Changing a minibinder against a bacterial CENP-V/GFA domain-containing protein

The surface that this minibinder covered on its target, a bacterial CENP-V/GFA domain-containing protein, ran from a set of strands and their neighboring loops to a helix and tail at the end of the chain. It mixed aromatic side chains with polar and charged ones.

Target sequence, possibly one domain of the protein: MNEAKTSGEISGRCLCGAVTMTGVPQRPHVEACHCEMCRRWGGGAFLGIQCGADVRFTGEEHIVRYASSDWAERGFCGKCGSNLFYCFTPASNYSFPAGLFDDPGAVTLHEQIFIDEKPAYYSFAEDSVKKTGAEVIEEAKAAGFSFD

Starting binder, with 79 residues and four helices: GSDEFKDRSFKLLAMGAETFAAAYALITLIRKLREARDEDEGRRLLRARAKAFPDDPDMMRSIRRIARKHGYPDSVFDQ

Predicted structure:
Amino acid sequence: MNEAKTSGEISGRCLCGAVTMTGVPQRPHVEACHCEMCRRWGGGAFLGIQCGADVRFTGEEHIVRYASSDWAERGFCGKCGSNLFYCFTPASNYSFPAGLFDDPGAVTLHEQIFIDEKPAYYSFAEDSVKKTGAEVIEEAKAAGFSFD
Amino acid sequence: GSDEFKDRSFKLLAMGAETFAAAYALITLIRKLREARDEDEGRRLLRARAKAFPDDPDMMRSIRRIARKHGYPDSVFDQ
């Protein structure tokens, strides 16, 4: 019996159980990315839970990391092939496929990005904020600074 | 080359406009450091980026991590 668990922590595993992960969702949200890279990576929209840098793994010897860019790593289990995470490496910010968690807590589909790249063969019924790739880029520019 | 805004990491770091701005700032810094002609230009880029986010310790940690990965000592930020 463990009534004193850290509030908000969730735990998940790959298909075979060789890798587990534990973290705290930064928001009570699942976010969907419909971009071509995410669909190629996982076979559909990436439904992610962002846990930031404070994450713990067991079975790390089974994690295979692929550096998909100078700022991104994707991990998968070397035993069963499960996609485990996307990590934005400058911030060590981990995002996990929501399906890895048996009980992700009270999360809702909040936002869908790159909605303009979503193929016609699916749609999510949940009410959510939908942003095109251009809108995502414009938000970054409008909130950011010139960095000449 | 990859388009920095097609990478899923922007979405996962940046569900709000401020967060997208931070990711954009870090990715463009990485690209500019790769293209820098010499160490003096790299140091200037790093200092300018640090100045653009005053009182943001998470951003500063990320900028320092980028600097170390590209071979710059932490002292580049000393005044």
């Amino acid at each position: 019996m463990n009534e004193a668990k850290t509030s908000g922590e969730i735990s998940g595993r790959c298909l075979c159980g060789a890798v587990t992960m534990t973290g705290v969702p930064q928001r009570p949200h699942v976010e969907a990315c419909h971009c071509e890279m995410c669909r190629r990576w996982g076979g559909g929209a990436f439904l992610g839970i962002q846990c930031g840098a404070d994450v713990r793994f067991t079975g790390e010897e089974h994690i295979v990391r692929y550096a998909s860019s100078d700022w991104a790593e994707r991990g998968f289990c070397g035993k069963c092939g499960s996609n485990l995470f996307y990590c934005f490496t400058p911030a060590s910010n981990y995002s996990f496929p929501a399906g890895l968690f048996d009980d992700p807590g009270a999360v809702t589909l909040h936002e869908q990005i790159f909605i303009d790249e979503k193929p016609a063969y699916y749609s999510f019924a949940e009410d959510s904020v939908k942003k095109t790739g251009a809108e995502v880029i414009e938000e970054a520019k409008a909130a950011g600074f010139s960095f000449d | 080359g990859s388009d920095e805004f097609k990478d899923r990491s922007f979405k996962l770091l940046a569900m709000g406009a401020e967060t997208f701005a931070a990711a954009y700032a870090l990715i463009t810094l990485i690209r500019k450091l790769r293209e820098a002609r010499d160490e003096d230009e790299g140091r200037r880029l790093l200092r300018a980026r640090a100045k653009a986010f005053p009182d943001d310790p998470d951003m500063m940690r990320s900028i320092r991590r980028i600097a170390r990965k590209h071979g710059y000592p932490d002292s580049v930020f000393d005044q």

Every structure and binding outcome here was computed, and none was measured. A script chose each trial's changes and applied them to the working design, the best binder so far. Residues belong to the binder unless marked as the target's.

Trial 1 combined F53I and S62E. F53, in helix 3, had rested against target F145 and F147, and S62, in helix 4, had hydrogen-bonded to the backbone of target P90. The pair made predicted binding much weaker. The variant could not be placed reliably on the target, and either the lost aromatic packing or a disturbed hydrogen bond may have been responsible.

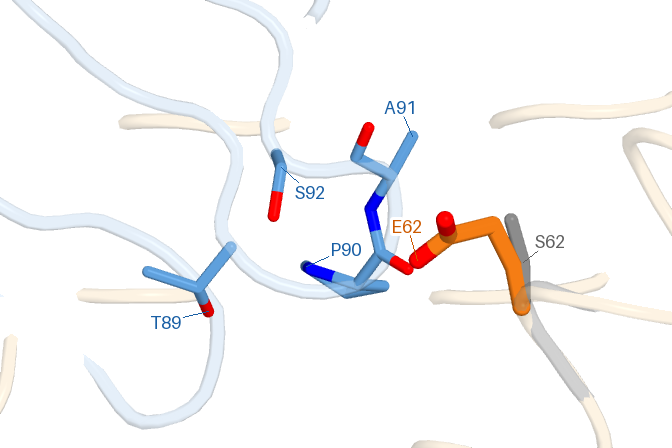
S62E is overlaid on the earlier pose near target T89, P90 and S92, with the old side chain gray, the new one orange and target residues blue. Throughout, dashed lines are the polar contacts of just the one model drawn; the text follows the consensus of the predictions, so the two can differ.

Trial 2 brought R8Q, A17F and S62R. R8, in helix 1, had grazed target R74, A17, in helix 2, had grazed target E139, A140 and A143, and S62 had bonded to target P90. The computed verdict was severe impairment, again with no trustworthy pose. Both trials had put a long, charged residue at 62, suggesting that a short hydrogen-bond donor suited that site.

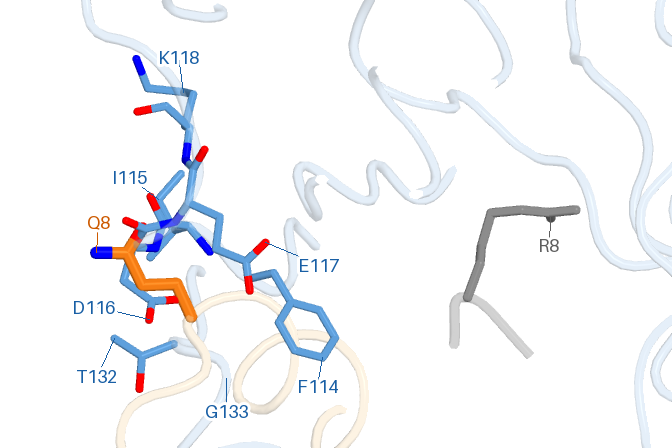
R8Q is overlaid on the earlier pose near target F114, D116 and E117.

Trial 3 made L13F, A21L and R31S. L13, in the loop after helix 1, had touched target F88, while A21 and R31, in helix 2, had touched target A143 and W71 respectively. The predicted effect on binding was unfavorable. With the placement uncertain, there were no contacts to explain why.

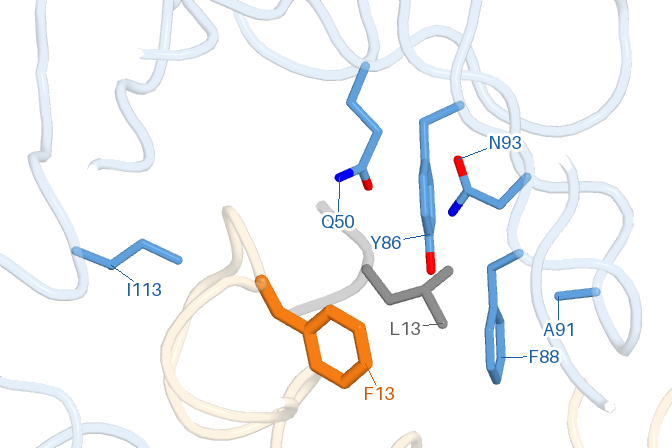
L13F is overlaid on the earlier pose near target Q50, Y86 and F88.

Trial 4 introduced K11A, L13V and A14G around the end of helix 1. K11 had brushed target C33 and I113, L13 had lain against target F88, and A14 had lacked a regular partner. With these changes, predicted binding improved, and all three entered the working design. A11 and the unchanged R8 packed against target F114, and G14 lightly touched target Q50. V13 met target Y86 and F88 and hydrogen-bonded through its backbone to target Q50. Smaller side chains may have let this segment settle closer, though no single change could take the credit.

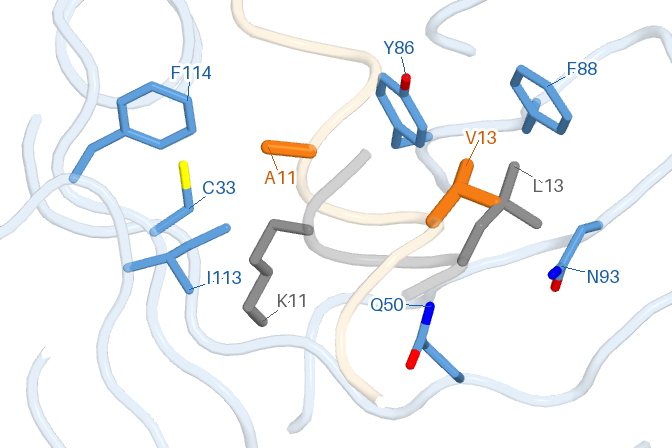
K11A and L13V are shown with target Q50, Y86, F88 and F114.

Trial 5 placed E4A, S9M and F10P in helix 1. E4 had grazed target I137, S9 had packed against target Y86 and F10 against target W71, and both S9 and F10 had made backbone hydrogen bonds to target Y86. The binder's predicted affinity for the target fell. M9 reached target I113, F114 and V136, P10 met target F46 and Y86 and bonded to target Q50, and A4 brushed target W71. However, R8 lost its packing against target F114 and a salt bridge to target E117, which may have outweighed the new contacts.

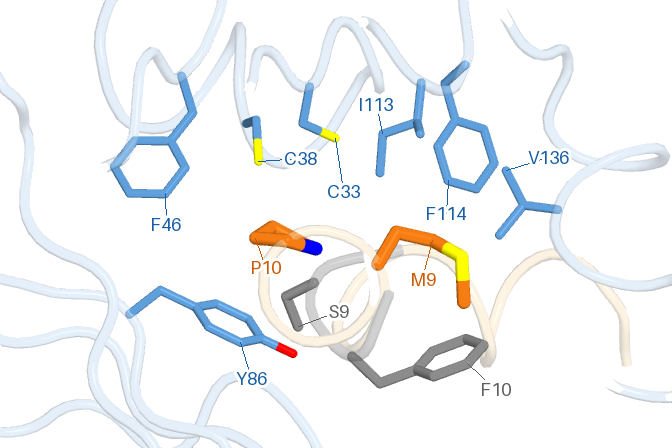
F10P and S9M are shown with target F46, Y86, F114 and V136, the old binder overlaid on the new pose.

Trial 6 paired D7Q with R34H. D7, in helix 1, had sat against target S69 and W71, and R34, in helix 2, had formed a salt bridge with target D70. The changes made modelled binding weaker. Neither new residue held a contact, the binder shifted, and V13 lost its bond to target Q50. Histidine is shorter than arginine and usually uncharged, so it was probably a poorer partner for the aspartate, though D7Q may also have contributed.

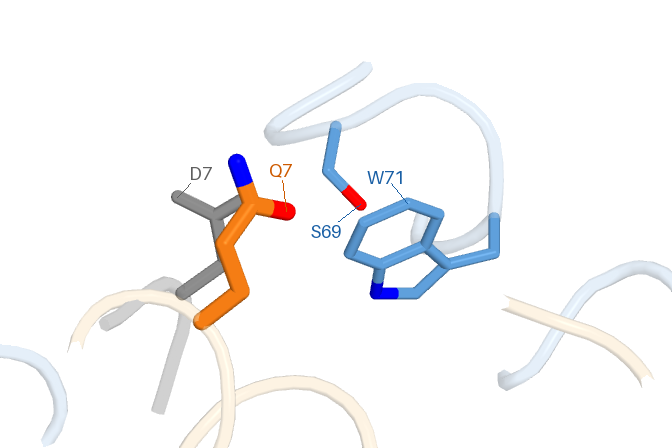
D7Q is shown with target S69 and W71.

Trial 7 combined T28Q, R31M, R34K and P54R. R31 had leaned on target W71 and R34 had paired with target D70, while T28, in helix 2, and P54, in a loop, had made no lasting contact. The computed verdict was improvement, and all four were carried forward. M31 kept the tryptophan contact, and K34 both bridged to and packed against target D70. Q28 and R54 stayed clear of the target, and L26 lost touch with target P90. Methionine suits an aromatic face and lysine preserves the charge, but such similar contacts did not clearly explain the gain.

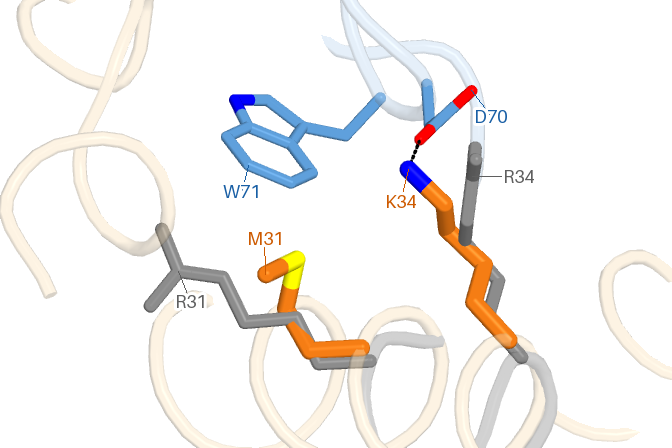
R34K and R31M are shown with target D70 and W71.

Trial 8 made S9Y, A48G and R49H. S9 had by now come to rest on target F114. In helix 3, A48 had grazed target D148 and R49 had packed against target F147. The predicted effect was unfavorable. Y9 spread across target F114, V136, I137 and A140, but G48 and H49 held no contact, F20 lost target V136, and D3 came near the like-charged target E36. The tyrosine may have crowded F20, or releasing the target's tail may have been the cost.

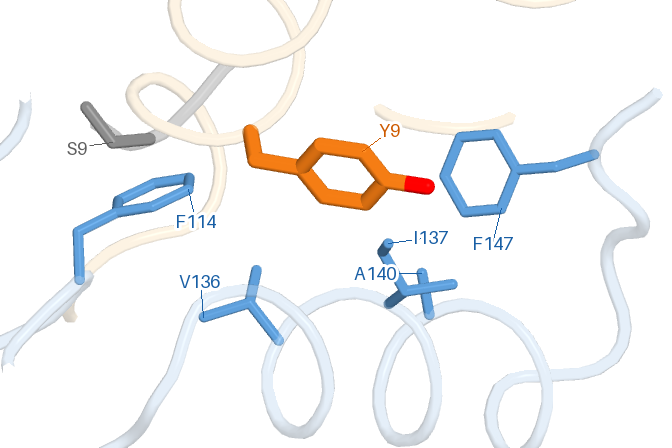
S9Y is shown with target F114, V136, I137 and A140, the old binder overlaid on the new pose.

Trial 9 brought E4Q, A21F, I30V and K69R. In helix 2, A21 had packed against target F145 and I30 against target W71. E4 had only brushed target W71, and K69, in helix 4, target D70 and T89. With these changes, predicted binding weakened sharply. Q4 met target S69 and F21 met target A143 and F145, while V30 and R69 made only glancing contacts. D7 lost its backbone bond to target W71, and A25 lost target F145. Plausibly, bulk at 21 displaced helix 2 while the shorter valine loosened its hold on the tryptophan.

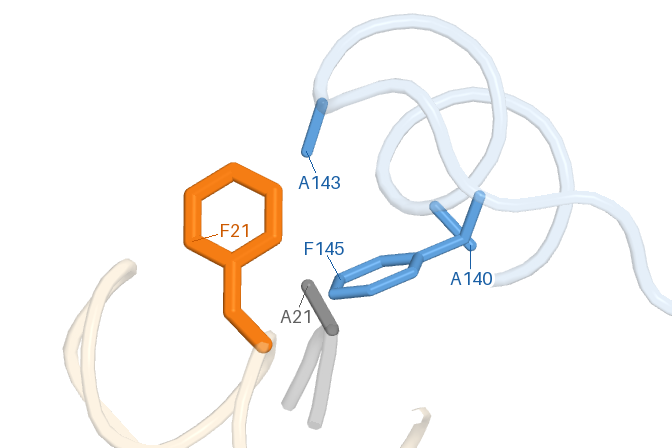
A21F is shown with target A140, A143 and F145.

Trial 10 introduced S9V, V13L, G14A and I66V. S9 had touched target F114, and I66, in helix 4, target P90. V13 had packed against target E31 and I113 and bonded to target Q50, and the G14 backbone had bonded to target R27 and E111. Predicted affinity fell. V66 kept its contact, but the binder shifted, V9 and L13 only skimmed the target, and the hydrogen bonds from 13 and 14 disappeared. Glycine allows backbone shapes that alanine resists, so restoring the original loop residues may have spoiled a close fit.

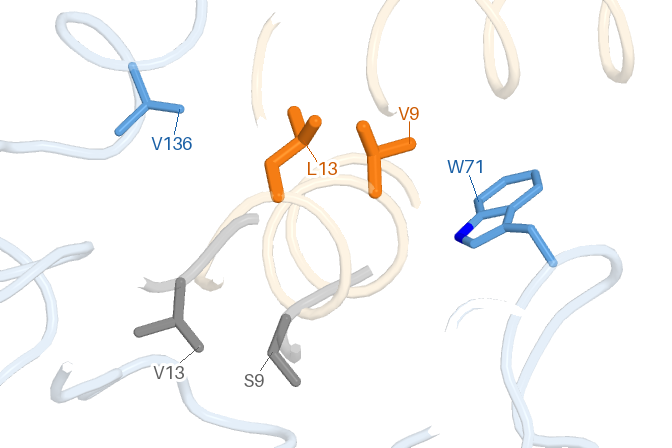
V13L and S9V are shown with target W71 and V136, the old binder overlaid on the new pose.

Trial 11 paired R8A with F10P. R8 had packed against target F114, and F10 had sat among target E31, C33, C38, F46, G48, Y86 and S95, its backbone bonded to target Q50. The pair made predicted binding stronger and joined the working design. P10 retained target F46, Y86 and the Q50 bond, and A8 grazed target W71 and Y86. K6 gained packing against target C35 and F114 and a salt bridge to target E117. Removing the arginine may have made room for that lysine. Since F10P had also been part of trial 5, its value may depend on its neighbors.

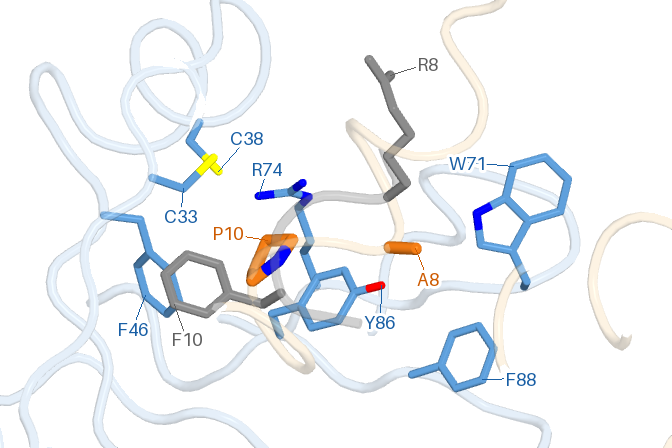
F10P and R8A are shown with target C33, F46, W71 and Y86.

Trial 12 made A25N and R65K. A25, in helix 2, had touched target F147, and R65, in helix 4, had packed against target P90 and bonded to its backbone. The computed verdict was essentially no change, so the working design stood. N25 only grazed target F147, while K65 stayed against the proline and bonded to target S92 and the backbone of target T89. D7 lost its backbone bond to target W71. Gains and losses may have cancelled.

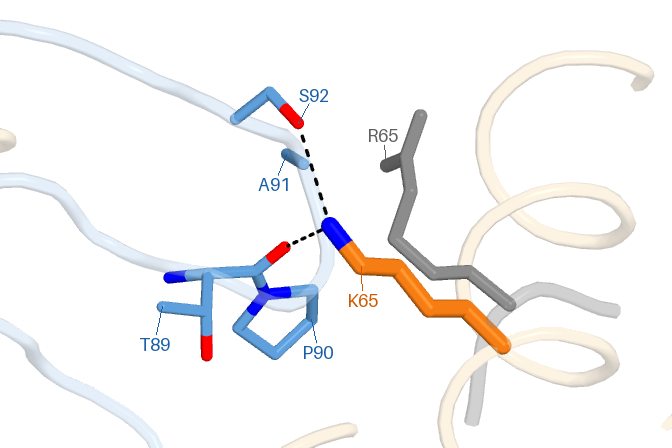
R65K is shown with target T89, P90 and S92.

Trial 13 combined K6E and K32L. K6 had engaged target C35, F114 and E117, and K32, in helix 2, had formed a salt bridge with target D148. The predicted effect was about neutral, and neither change was kept. E6 touched target M37, L32 had no partner, and M31 gained packing against target W71. Both salt bridges were gone, suggesting that they added little, as is common when water competes for charged groups, or that the new packing compensated.

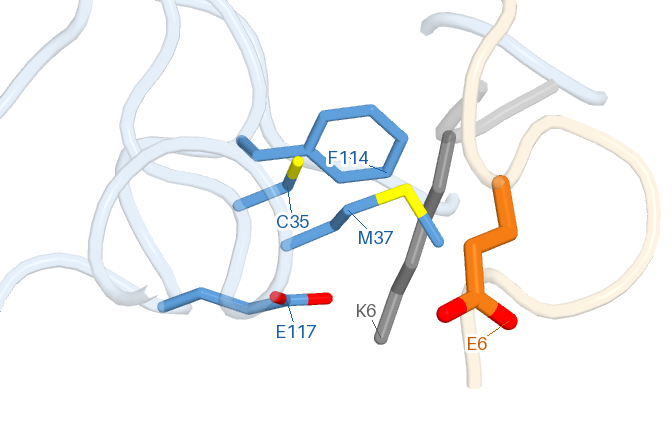
K6E is shown with target C35, M37, F114 and E117.

Trial 14 brought S9M and T19E. S9 had lain against target I113 and F114, while T19, in helix 2, had made no steady contact. With these changes, modelled binding improved, and both were carried forward. M9 kept the serine's partners and added target V136, while E19 stayed off the target. Elsewhere, Y24, L26 and M31 gained packing against target G144, P90 and W71 respectively. Flexible methionine probably suited the hydrophobic patch beside position 9, although it was never tested alone and had been part of a losing set in trial 5.

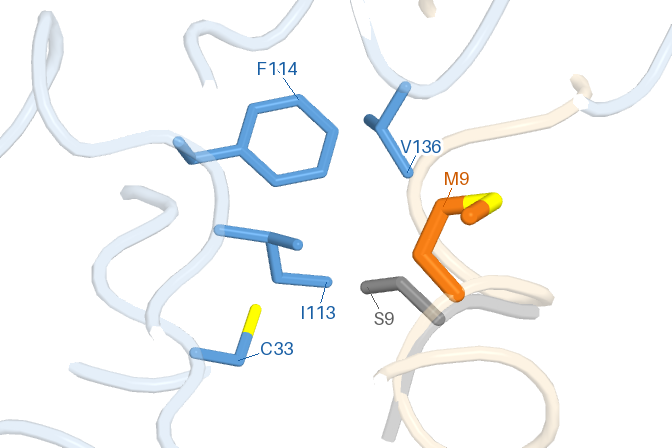
S9M is shown with target I113, F114 and V136.

Trial 15 paired E4A with F20R. E4 had rested on target W71, and F20, in helix 2, on target E139 and A140. The binder's expected affinity fell. A4 still touched the tryptophan, and R20 formed salt bridges with target E111 and E139 but lay close to the positive target K131. K6 and D7 also lost contacts. Repulsion and the loss of aromatic packing may have cost more than the bridges returned.

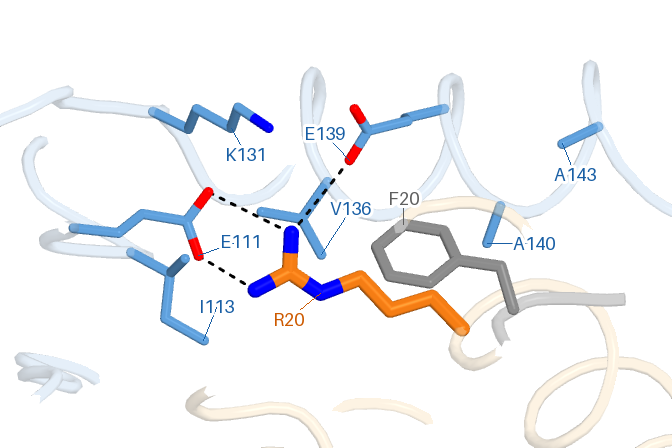
F20R is shown with target E111, K131, E139 and A140.

Trial 16 made F20R and K51R, replacing the same ring beside target E139 and A140 and a helix 3 lysine that had no partner. These changes made predicted binding weaker. R20 bridged to target E111, again near target K131, and R51 remained free. M9 lost target V136, and P10 its bond to target Q50. As the change shared with trial 15, F20R was the likelier cause.

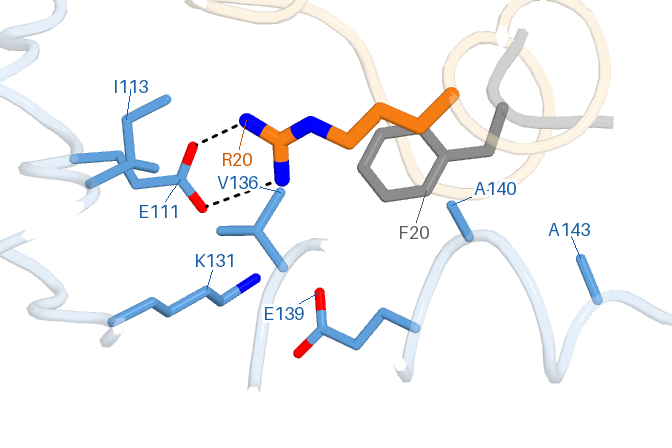
F20R is shown with target E111, K131, V136 and E139.

Trial 17 introduced S2H, A21I, I30K and S62G. S2, in helix 1, had brushed target I137, A21 had packed against target A143 and F147, I30 had packed against target W71, and S62 had bonded to target P90. The computed verdict was severe impairment, with no dependable pose to inspect. Added bulk at 21, a charge in place of the hydrophobic residue at 30 and the missing hydroxyl at 62 were all plausible causes.

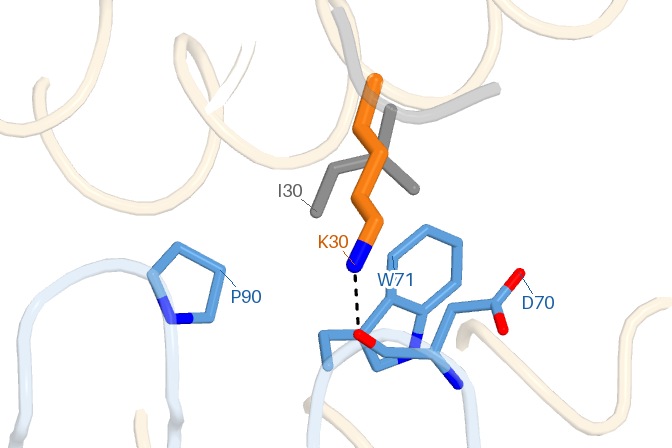
I30K is shown with target D70, W71 and P90.

Trial 18 combined E4A and E35A. E4 had touched target W71, and E35, in helix 2, had held no contact. The predicted effect was roughly nil, and the working design was retained. A4 kept the tryptophan contact, A35 stayed free, and A25 lost target F147. Neither glutamate appeared essential, which pointed further to F20R as the problem in trial 15.

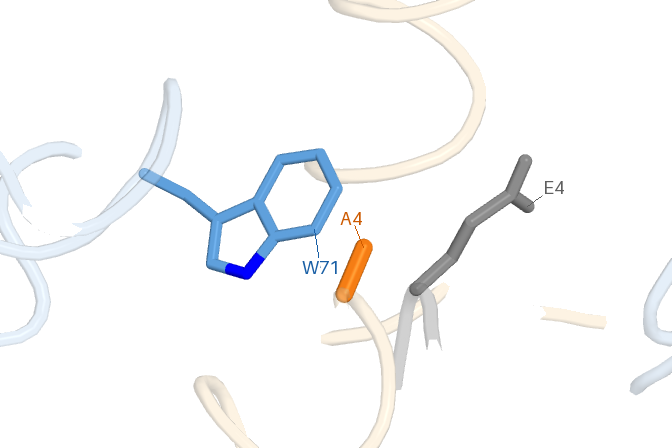
E4A is shown with target W71.

Trial 19 brought D3R, E4A and F20R. D3, in helix 1, had lacked a partner, E4 had touched target W71, and F20 had covered target E139 and A140. With these changes, predicted binding weakened. R3 found no partner, A4 only grazed the tryptophan, and K6 and D7 lost contacts. R20 packed against target V136 and bridged to target E111 and E139, still close to target K131. Arginine at 20 had now fared worse with three different sets of companions, making it the probable liability.

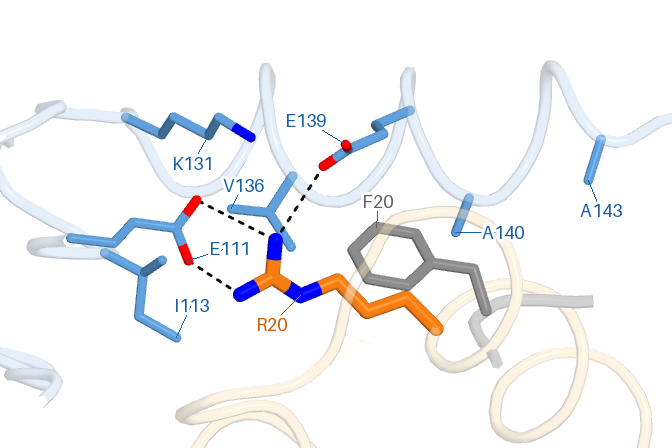
F20R is shown with target E111, K131, V136 and A140.

The best design overall was the one from trial 14. It carried R8A, S9M, F10P, K11A, L13V, A14G, T19E, T28Q, R31M, R34K and P54R, had a confidently modelled interface, and was predicted to bind far better than the starting binder.

Final sequence: GSDEFKDAMPALVGMGAEEFAAAYALIQLIMKLKEARDEDEGRRLLRARAKAFRDDPDMMRSIRRIARKHGYPDSVFDQ

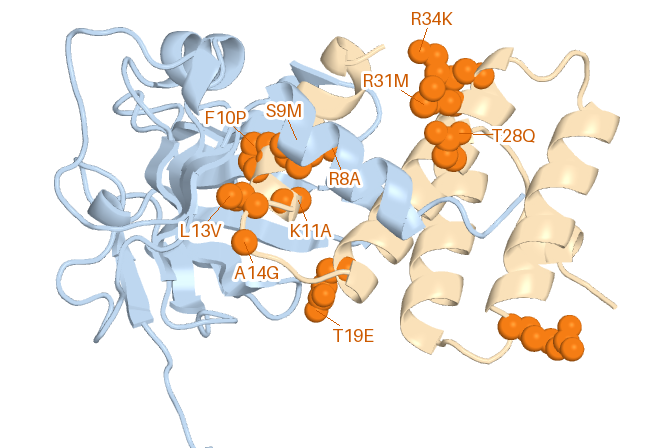
The whole final complex is shown with the target pale blue, the binder pale orange and the side chains that differ from the start as orange spheres.

Against this target, the predictions favored compact residues at the end of helix 1 and in the following loop. P10, A11 and V13 offered backbone hydrogen bonds to target Q50 while packing around target F46, Y86, F88 and I113, and G14 bonded to target E111. Alongside A8, they favored a flexible hydrophobic residue at 9 for target I113, F114 and V136, and retained an aspartate at 7 for target S68, S69 and R74. In helix 2 they favored phenylalanine at 20, alanine at 21, hydrophobic side chains at 26, 27, 30 and 31 over target F88 and W71, and a positive charge at 34 for target D70. F53 covered target F147, and S62, R65 and I66 held target P90.

Because changes always came in groups, the cautions are inferences. The predictions favored avoiding arginine at 20, larger residues at 21, shorter or charged residues at 30, and replacements for the serine at 62. Overall, they favored close packing and backbone hydrogen bonds over added salt bridges.